# Nanobody design against the septation protein SpoVG

A phenylalanine on a strand was the only aromatic residue at this site on the bacterial septation protein SpoVG. Next to it lay a leucine and a loop containing asparagine and glycine, and most of the remaining surface was helical and rich in glutamate. The binder was a nanobody (VHH), and at each step a script made substitutions in the current lead, meaning the best design up to that point. All structures and outcomes here were computed, and none was tested by experiment.

Target sequence: MVNQNNGVEVLRLHRLSGESNLKAFCDVSFAGVFIVKGIKVVEGKNGLFVSMPSEKGKDGKWYNTAHPLTKEFRESLNEVVLQAYEEEK

Starting nanobody: QVQLVESGGGLVQAGGSLRLSCTASGRTSIIKRMAWFRQAPGKERDRVSAISWKDGRTWYHDSVKGRFTISRDNAKNTVYLQMNSLKPEDTAVYYCAAIYYGSGPKQGRTSYWGQGTQVTVSS

Predicted complex (target, then binder):
Amino acid sequence: MVNQNNGVEVLRLHRLSGESNLKAFCDVSFAGVFIVKGIKVVEGKNGLFVSMPSEKGKDGKWYNTAHPLTKEFRESLNEVVLQAYEEEK
Amino acid sequence: QVQLVESGGGLVQAGGSLRLSCTASGRTSIIKRMAWFRQAPGKERDRVSAISWKDGRTWYHDSVKGRFTISRDNAKNTVYLQMNSLKPEDTAVYYCAAIYYGSGPKQGRTSYWGQGTQVTVSS
């Protein structure tokens, strides 16, 4: 393993200061060789959660452009991103 | 469901020390992080320190760095906050929190809280 978080690492986190429920953007590295940009930290009804990048389709609906394939990986991604958000200034 | 019990609060003179304990019970296998918060009268609850359950990585608010130390005992499902060089402004109710992260699309952080323990620092 290249790193101890199963290859999941936050490279950058940019906090937003507005009143919207969108709290931050971040860039996440996977296995040290792949980056997903535009991952979001969002304040939802039940607290903070991680939202995947999306694009608006021609039908006007939003579609994720990346997402975890397993529940275990989604949990790990949530942990790494939300921990970075909560502890960085 | 996770239950948390804090102990170790009390009255101490400025410059003194206290050690807080927080023991978790119930479904403790879901816990990813433990944290200490504090709330002084008339103020919002502030994060003081945190520790990752698995790798032991710590975090401290700037106001307590160098004075407070968080540690864990995984065998006892317990975290500690060693508070040294205490100041009157450290007076607060201290809360332990256990943190777990969900696996669903809109699931994120869930926090379980203790009842709190009072720390009073006199001059």

Residues were numbered sequentially along each chain, without an antibody numbering scheme. The starting nanobody could not be placed on the target with confidence.

1. The first step changed glycine 104 to serine, lysine 106 to arginine and glutamine 107 to isoleucine, all in the binder's CDR3, and the prediction stayed about level. Like its parent, the variant had no reliable placement on SpoVG, so there were no contacts to compare. The starting sequence remained the current lead.

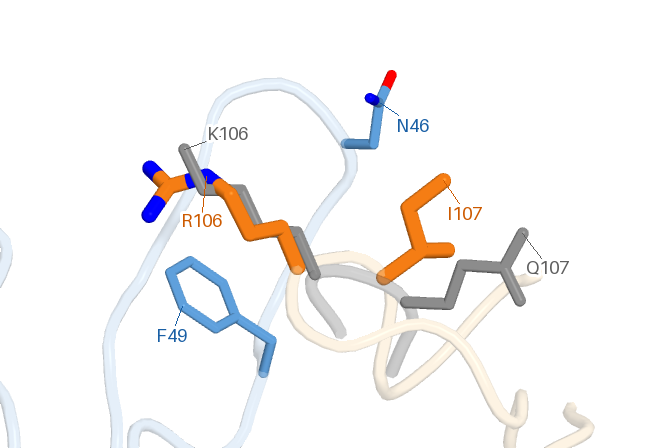
Glutamine 107 to isoleucine and lysine 106 to arginine, with old side chains in gray, new ones in orange, and target Asn46 and Phe49 in blue. Dashes in these pictures mark polar contacts in a single prediction; the text counts only contacts that most of the models share.

2. With glutamine 107 changed to glutamate and glycine 108 to glutamine, the modelled interface improved greatly. The nanobody now had a defined position. Its Gln108 lay against target Gly44, Asn46, Gly47 and Phe49 and hydrogen-bonded to the backbone of Asn46 and Gly47, while its Glu107 only grazed target Leu48 and Phe49. An amide suits the exposed backbone of a glycine-rich loop, but neither substitution was tested alone, so the gain belonged to the pair. Both were carried forward.

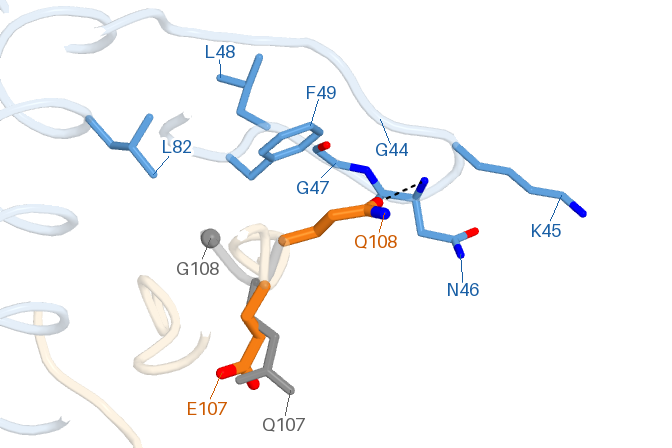
Glycine 108 to glutamine and glutamine 107 to glutamate, with target Gly44 to Phe49 and Leu82.

3. Lysine 106 to arginine, glutamine 108 to proline and serine 111 to histidine together came out ahead in the prediction. Arg106 rested on target Phe49, as the lysine had. Pro108 stayed against target Asn46 and Gly47 without the glutamine's hydrogen bonds, and position 111 had no consistent contact before or after. Binder Ser103 and Arg109 also stopped packing against target Glu75 and Leu82, respectively. These changes were mostly losses and did not explain the gain. All three substitutions entered the current lead.

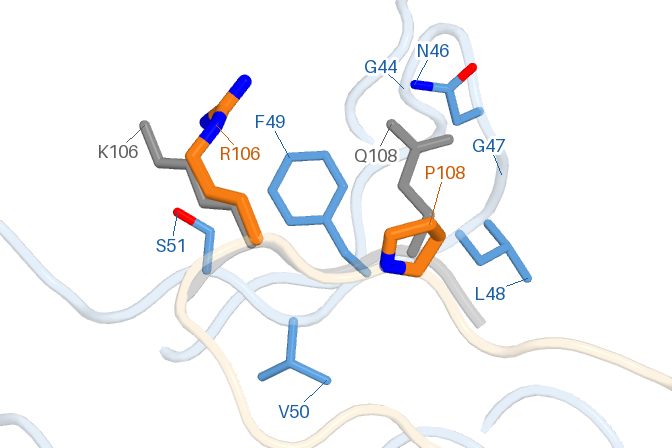
Glutamine 108 to proline and lysine 106 to arginine, with target Asn46, Gly47, Leu48 and Phe49.

4. Changing proline 108 to glycine, the starting residue, gave what was expected to be a stronger binder. Packing against target Asn46 and Gly47 gave way to a hydrogen bond between the backbones of Gly108 and Asn46. Glycine has the amide hydrogen that proline lacks and can bend more freely, either of which may have allowed this. On the target helix, binder Arg33 gained a salt bridge to Glu86 and contact with Glu87, and binder Tyr101 settled against Glu86. Tyr101 lost its hold on target Asn78, and binder Trp59 its hydrogen bond to the Glu87 backbone. Gly108 was kept.

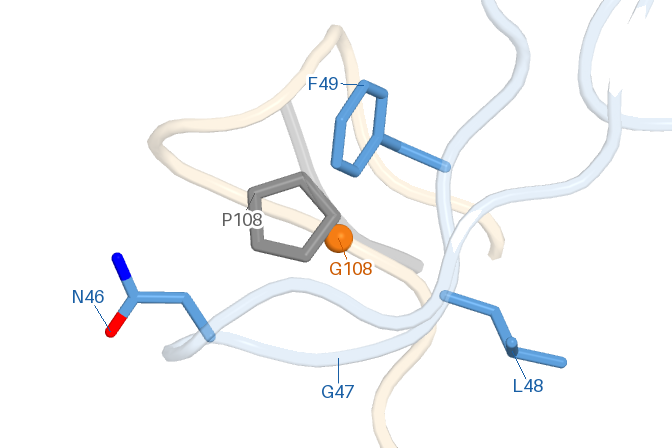
Proline 108 to glycine, with target Asn46, Gly47, Leu48 and Phe49.

5. When glycine 104 was changed to leucine, the modelled interface deteriorated. The glycine had brushed target Phe49 and Asn78, whereas the leucine leaned on target Lys71. In CDR1, Lys32 moved from target Glu79 to a salt bridge with Glu75, and Arg33 exchanged its Glu86 salt bridge and Glu87 packing for a hydrogen bond to Gln83. The added bulk may have nudged the binder along the helix. The current lead kept Gly104.

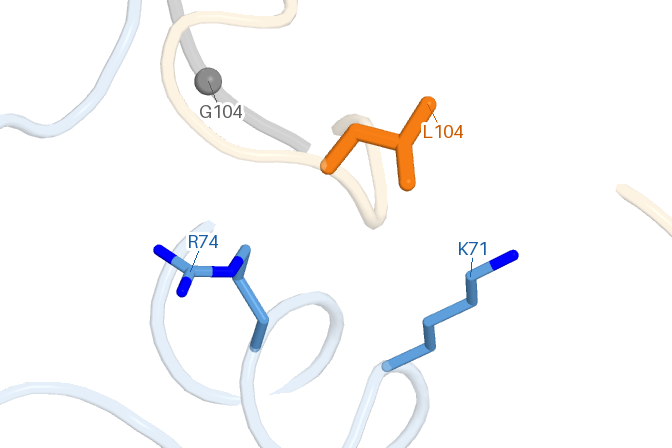
Glycine 104 to leucine, with target Lys71 and Arg74 and the old binder laid onto the new pose.

6. Tyrosine 101 to glycine, combined with glycine 102 to alanine, came out far behind in the prediction. Tyr101 had lain across target Glu79, Leu82, Gln83 and Glu86 and hydrogen-bonded to Glu86, while the Gly102 backbone had bonded to target Asn78. The variant could no longer be placed reliably. Losing a ring that covered so much of the helix was a plausible cause, although the new methyl group at 102 could also have mattered. Neither substitution was kept.

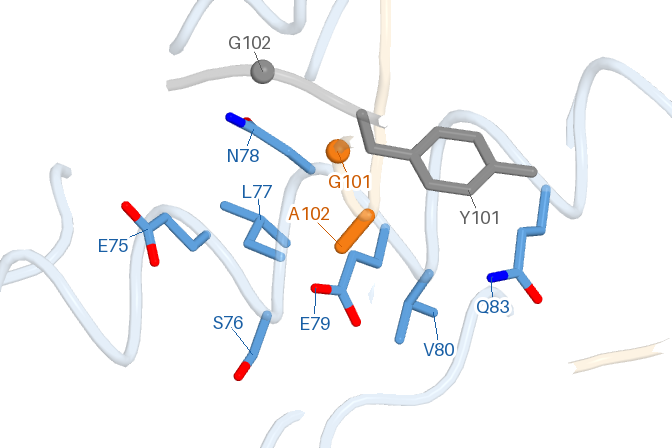
Tyrosine 101 to glycine and glycine 102 to alanine, with target Asn78, Glu79 and Gln83 and the variant laid onto the earlier design's pose.

7. Changing arginine 57 to threonine in CDR2 and serine 103 to proline in CDR3 was expected to give a much weaker binder. Arg57 had formed a hydrogen bond to target Gln83 and a salt bridge to Glu87, and Ser103 had only skimmed target Arg74, Glu75 and Asn78. No dependable binding position remained. Threonine has neither the reach nor the charge of arginine, and proline restricts a loop's shape, so either could have been responsible. The current lead was unchanged.

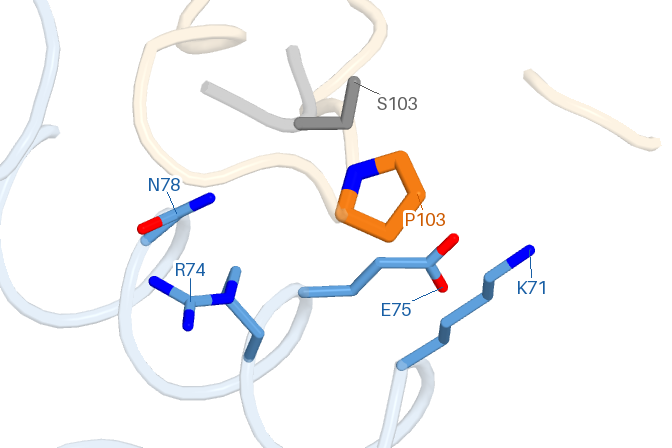
Serine 103 to proline, with target Lys71, Arg74, Glu75 and Asn78.

8. After lysine 32 was changed to serine and arginine 109 to methionine, the modelled interface deteriorated sharply. Lys32 had made a salt bridge with target Glu79. Arg109 had linked strand and helix, packing against target Leu48 and pairing with its backbone while forming a salt bridge to Glu86. The variant's placement was uncertain, perhaps because both substitutions removed positive charge facing an acidic surface. The pair was discarded.

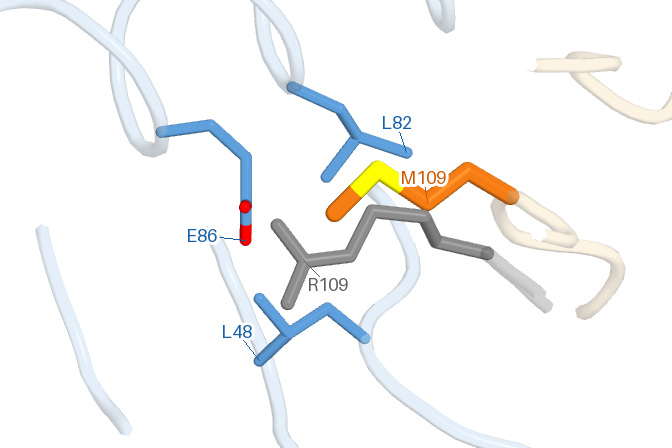
Arginine 109 to methionine, with target Leu48, Leu82 and Glu86.

9. Tyrosine 101 to methionine, made alone, fell far behind in the prediction. Without the tyrosine's packing from target Glu79 to Glu86 and its hydrogen bond to Glu86, the nanobody had no well-defined position. Methionine is large and hydrophobic, so those properties were apparently not enough, and the site probably favored the flat ring, its hydroxyl or both. Tyr101 stayed.

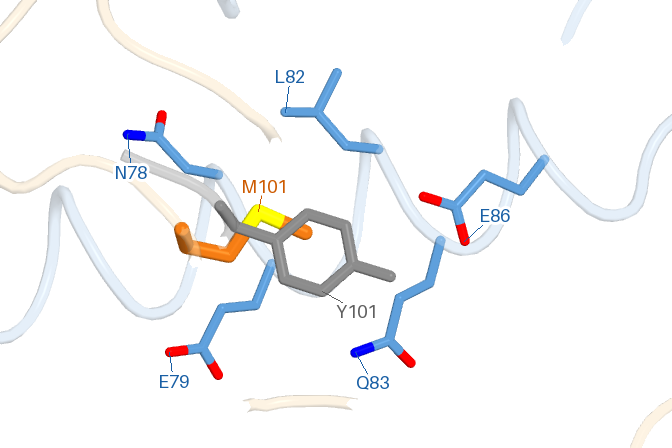
Tyrosine 101 to methionine, with target Glu79, Leu82, Gln83 and Glu86 and the variant laid onto the earlier design's pose.

10. Changing tyrosine 100 to asparagine improved the modelled interface. Neither side chain made lasting contact with SpoVG, but further along CDR3 the backbone of Pro105 gained a hydrogen bond to target Asn46. The effect was presumably indirect, with the smaller residue letting the loop sit differently. Asn100 joined the current lead.

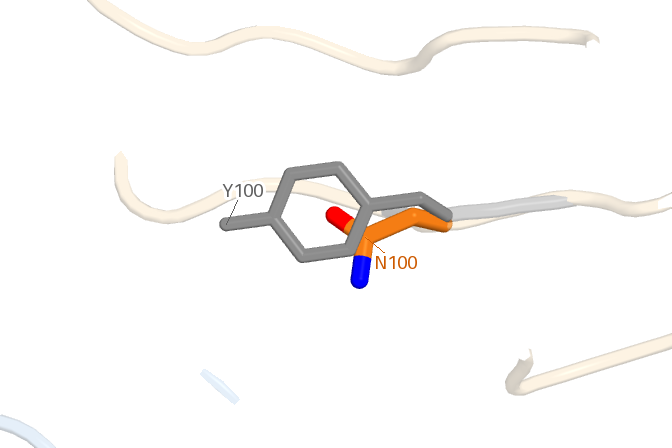
Tyrosine 100 to asparagine, with no target residue close enough to be drawn.

11. With glycine 108 changed to alanine, the nanobody was expected to bind much more weakly. Ala108 touched target Asn46 and Gly47 but lost the backbone hydrogen bond to Asn46, resembling the earlier proline. Binder Arg33 lost its Glu86 salt bridge and Glu87 packing, Lys32 moved to target Glu75, and the Tyr101 backbone gained a bond to target Asn78. Since alanine retains an amide hydrogen, glycine's advantage more likely came from its small size or flexibility. The alanine was dropped.

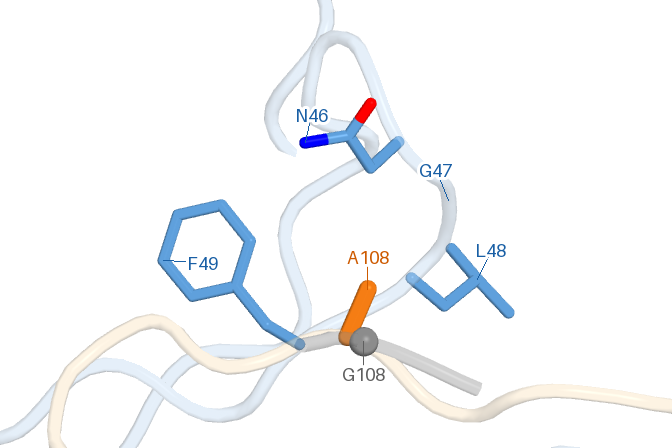
Glycine 108 to alanine, with target Asn46, Gly47, Leu48 and Phe49.

12. This step changed tyrosine 101 to tryptophan, serine 103 to glycine and proline 105 to threonine, and it came out far behind in the prediction. Tyr101 had covered the target helix, Ser103 had made only glancing contact, and Pro105 had rested on target Phe49 while bonding to Asn46. The variant had no trustworthy placement. Tryptophan may have been too large, or the loop too loose without proline, but the causes could not be separated. None of the three was retained.

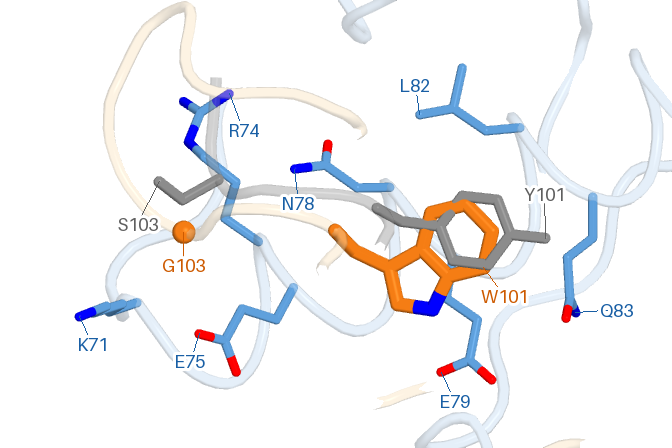
Tyrosine 101 to tryptophan and serine 103 to glycine, with target Glu75, Asn78, Glu79, Leu82 and Gln83.

13. Serine 103 to lysine, together with proline 105 to alanine, made the modelled interface much worse. Lys103 reached target Lys71 and Glu75 and made fuller contact than the serine had, though it met a like charge as well as an opposite one. Ala105 lost the proline's contacts with target Phe49 and Asn46 and merely grazed Arg74. Binder Trp59 regained its bond to the Glu87 backbone, but Arg33 again lost its Glu86 salt bridge and Glu87 packing. The current lead stood.

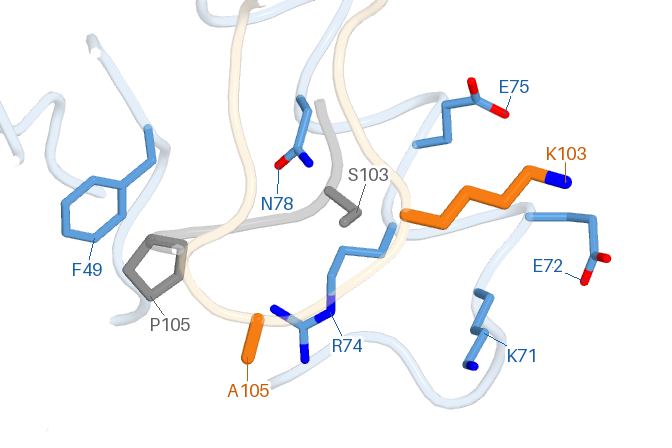
Serine 103 to lysine and proline 105 to alanine, with target Phe49, Lys71, Arg74 and Glu75.

14. Changing asparagine 100 to aspartate, glutamate 107 to glutamine and histidine 111 to serine gave a far weaker predicted binder. Positions 100 and 111 had no stable contact in either design, and the light touch at 107 moved from target Asn46 to Phe49 and Asn78. Even so, binder Pro105 and Arg106 lost their backbone bonds to Asn46, Pro105 left Phe49, and Ser103 settled on target Lys71 and Glu75. One or more of the replaced residues may therefore have helped shape CDR3. The substitutions were not kept.

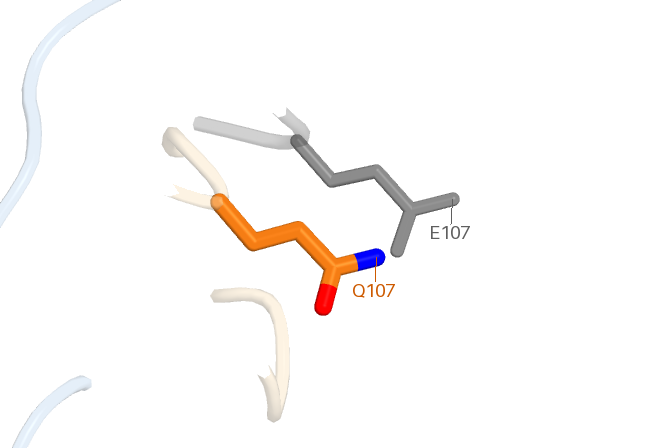
Glutamate 107 to glutamine, with no target residue near enough to be drawn.

15. Lysine 32 to asparagine, arginine 57 to asparagine and proline 105 to tyrosine, one in each CDR, left the design far behind in the prediction. Position 32 traded packing on target Glu79 for a hydrogen bond to Glu75. Asn57 scarcely reached target Gln83 and lacked the salt bridge to Glu87, while Tyr105 left Asn46 and Phe49 for faint contact with Arg74. Despite some new hydrogen bonds elsewhere, the salt bridges from binder Arg33 to Glu86 and from binder Asp62 to Lys89 disappeared. Lost charge pairing and an altered loop could both have contributed, and the variant was set aside.

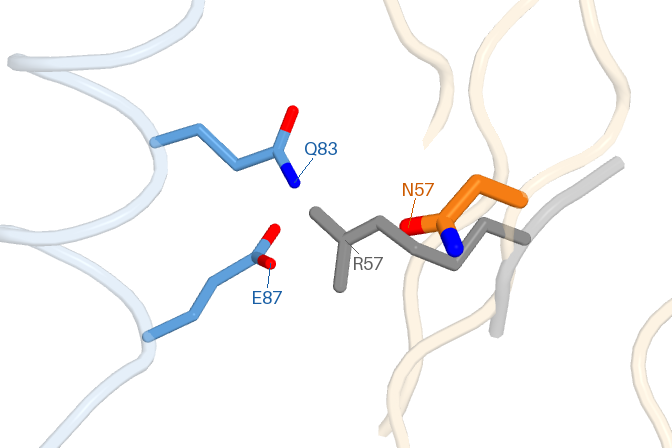
Arginine 57 to asparagine, with target Gln83 and Glu87.

16. When glycine 108 was changed to asparagine, the modelled interface deteriorated greatly. Asn108 lay against target Asn46 and Gly47 and hydrogen-bonded to the Asn46 backbone, but the direct pairing of the two backbones was gone and the nanobody shifted. As with alanine, binder Arg33 lost its Glu86 salt bridge and Lys32 moved to target Glu75. Even a polar side chain seemed a poor replacement for glycine's close approach, and Gly108 remained.

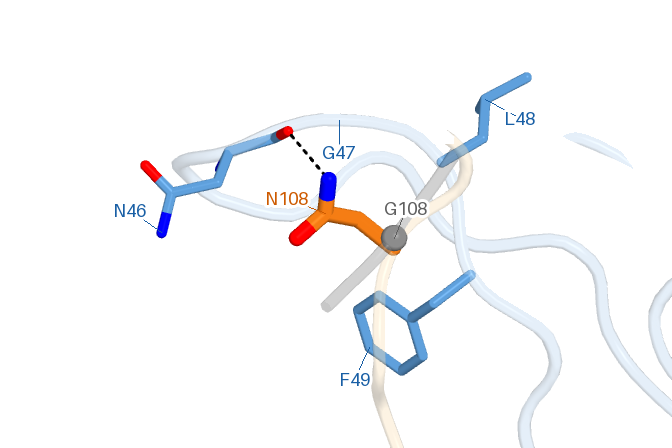
Glycine 108 to asparagine, with target Asn46, Gly47, Leu48 and Phe49.

17. Proline 105 to valine came out behind in the prediction. Val105 sat against target Arg74 instead of Phe49, and the backbone hydrogen bonds from binder positions 105, 106 and 108 to target Asn46 were all lost. Binder Arg106 moved onto Phe49, and Lys32 and Ser103 gained contacts with target Glu75. Valine is similar to proline in size, which suggested that the proline ring had mattered for holding CDR3 in shape. The substitution was not carried forward.

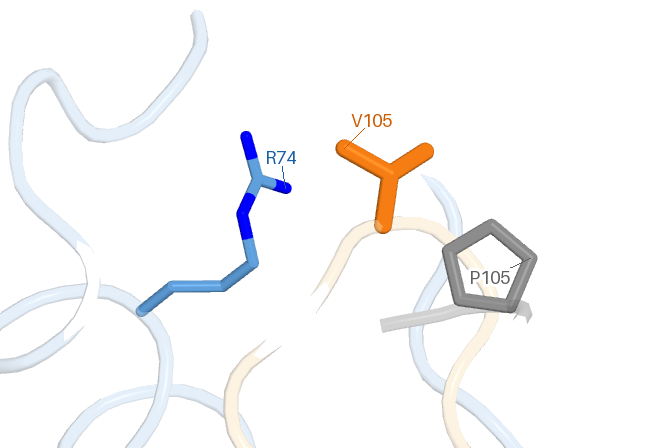
Proline 105 to valine, with target Arg74 and the old binder laid onto the new pose.

The best design overall was the lead from step 10, which had a confident modelled interface and came out far ahead of the start. Its net substitutions were tyrosine 100 to asparagine, lysine 106 to arginine, glutamine 107 to glutamate and serine 111 to histidine.

Final nanobody: QVQLVESGGGLVQAGGSLRLSCTASGRTSIIKRMAWFRQAPGKERDRVSAISWKDGRTWYHDSVKGRFTISRDNAKNTVYLQMNSLKPEDTAVYYCAAINYGSGPREGRTHYWGQGTQVTVSS

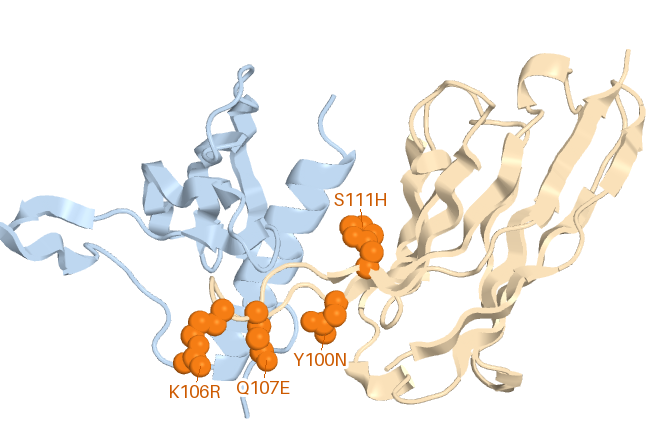
The final complex, with the target in pale blue, the binder in pale orange and the side chains that differ from the start as orange spheres.

The predictions favored a binder that held both the acidic helix and the nearby loop and strand. On the helix, they favored tyrosine at binder position 101, lying over target Leu82 and bonding to Glu86. Long, positive side chains surrounded it: Lys32 at target Glu79, Arg33 at Glu86 and Glu87, Arg57 at Gln83 and Glu87, and Arg109 at Glu86, although none of these was tested alone. Binder Arg47 and Trp59 added packing, and Asp62 paired with target Lys89.

At the loop and strand, they favored a close backbone fit, with binder positions 105, 106 and 108 bonding to target Asn46 and position 109 to Leu48. This went with proline at 105 against target Phe49, glycine at 104 and 108, and asparagine at 100 away from the interface. The changes to avoid were replacing Tyr101 or Pro105, adding bulk at 104 or 108 and, less certainly, removing the positive charges. New contacts with target Lys71, Arg74 or Glu75 repeatedly accompanied poorer predictions, in designs that had loosened their hold on Asn46 or Glu86.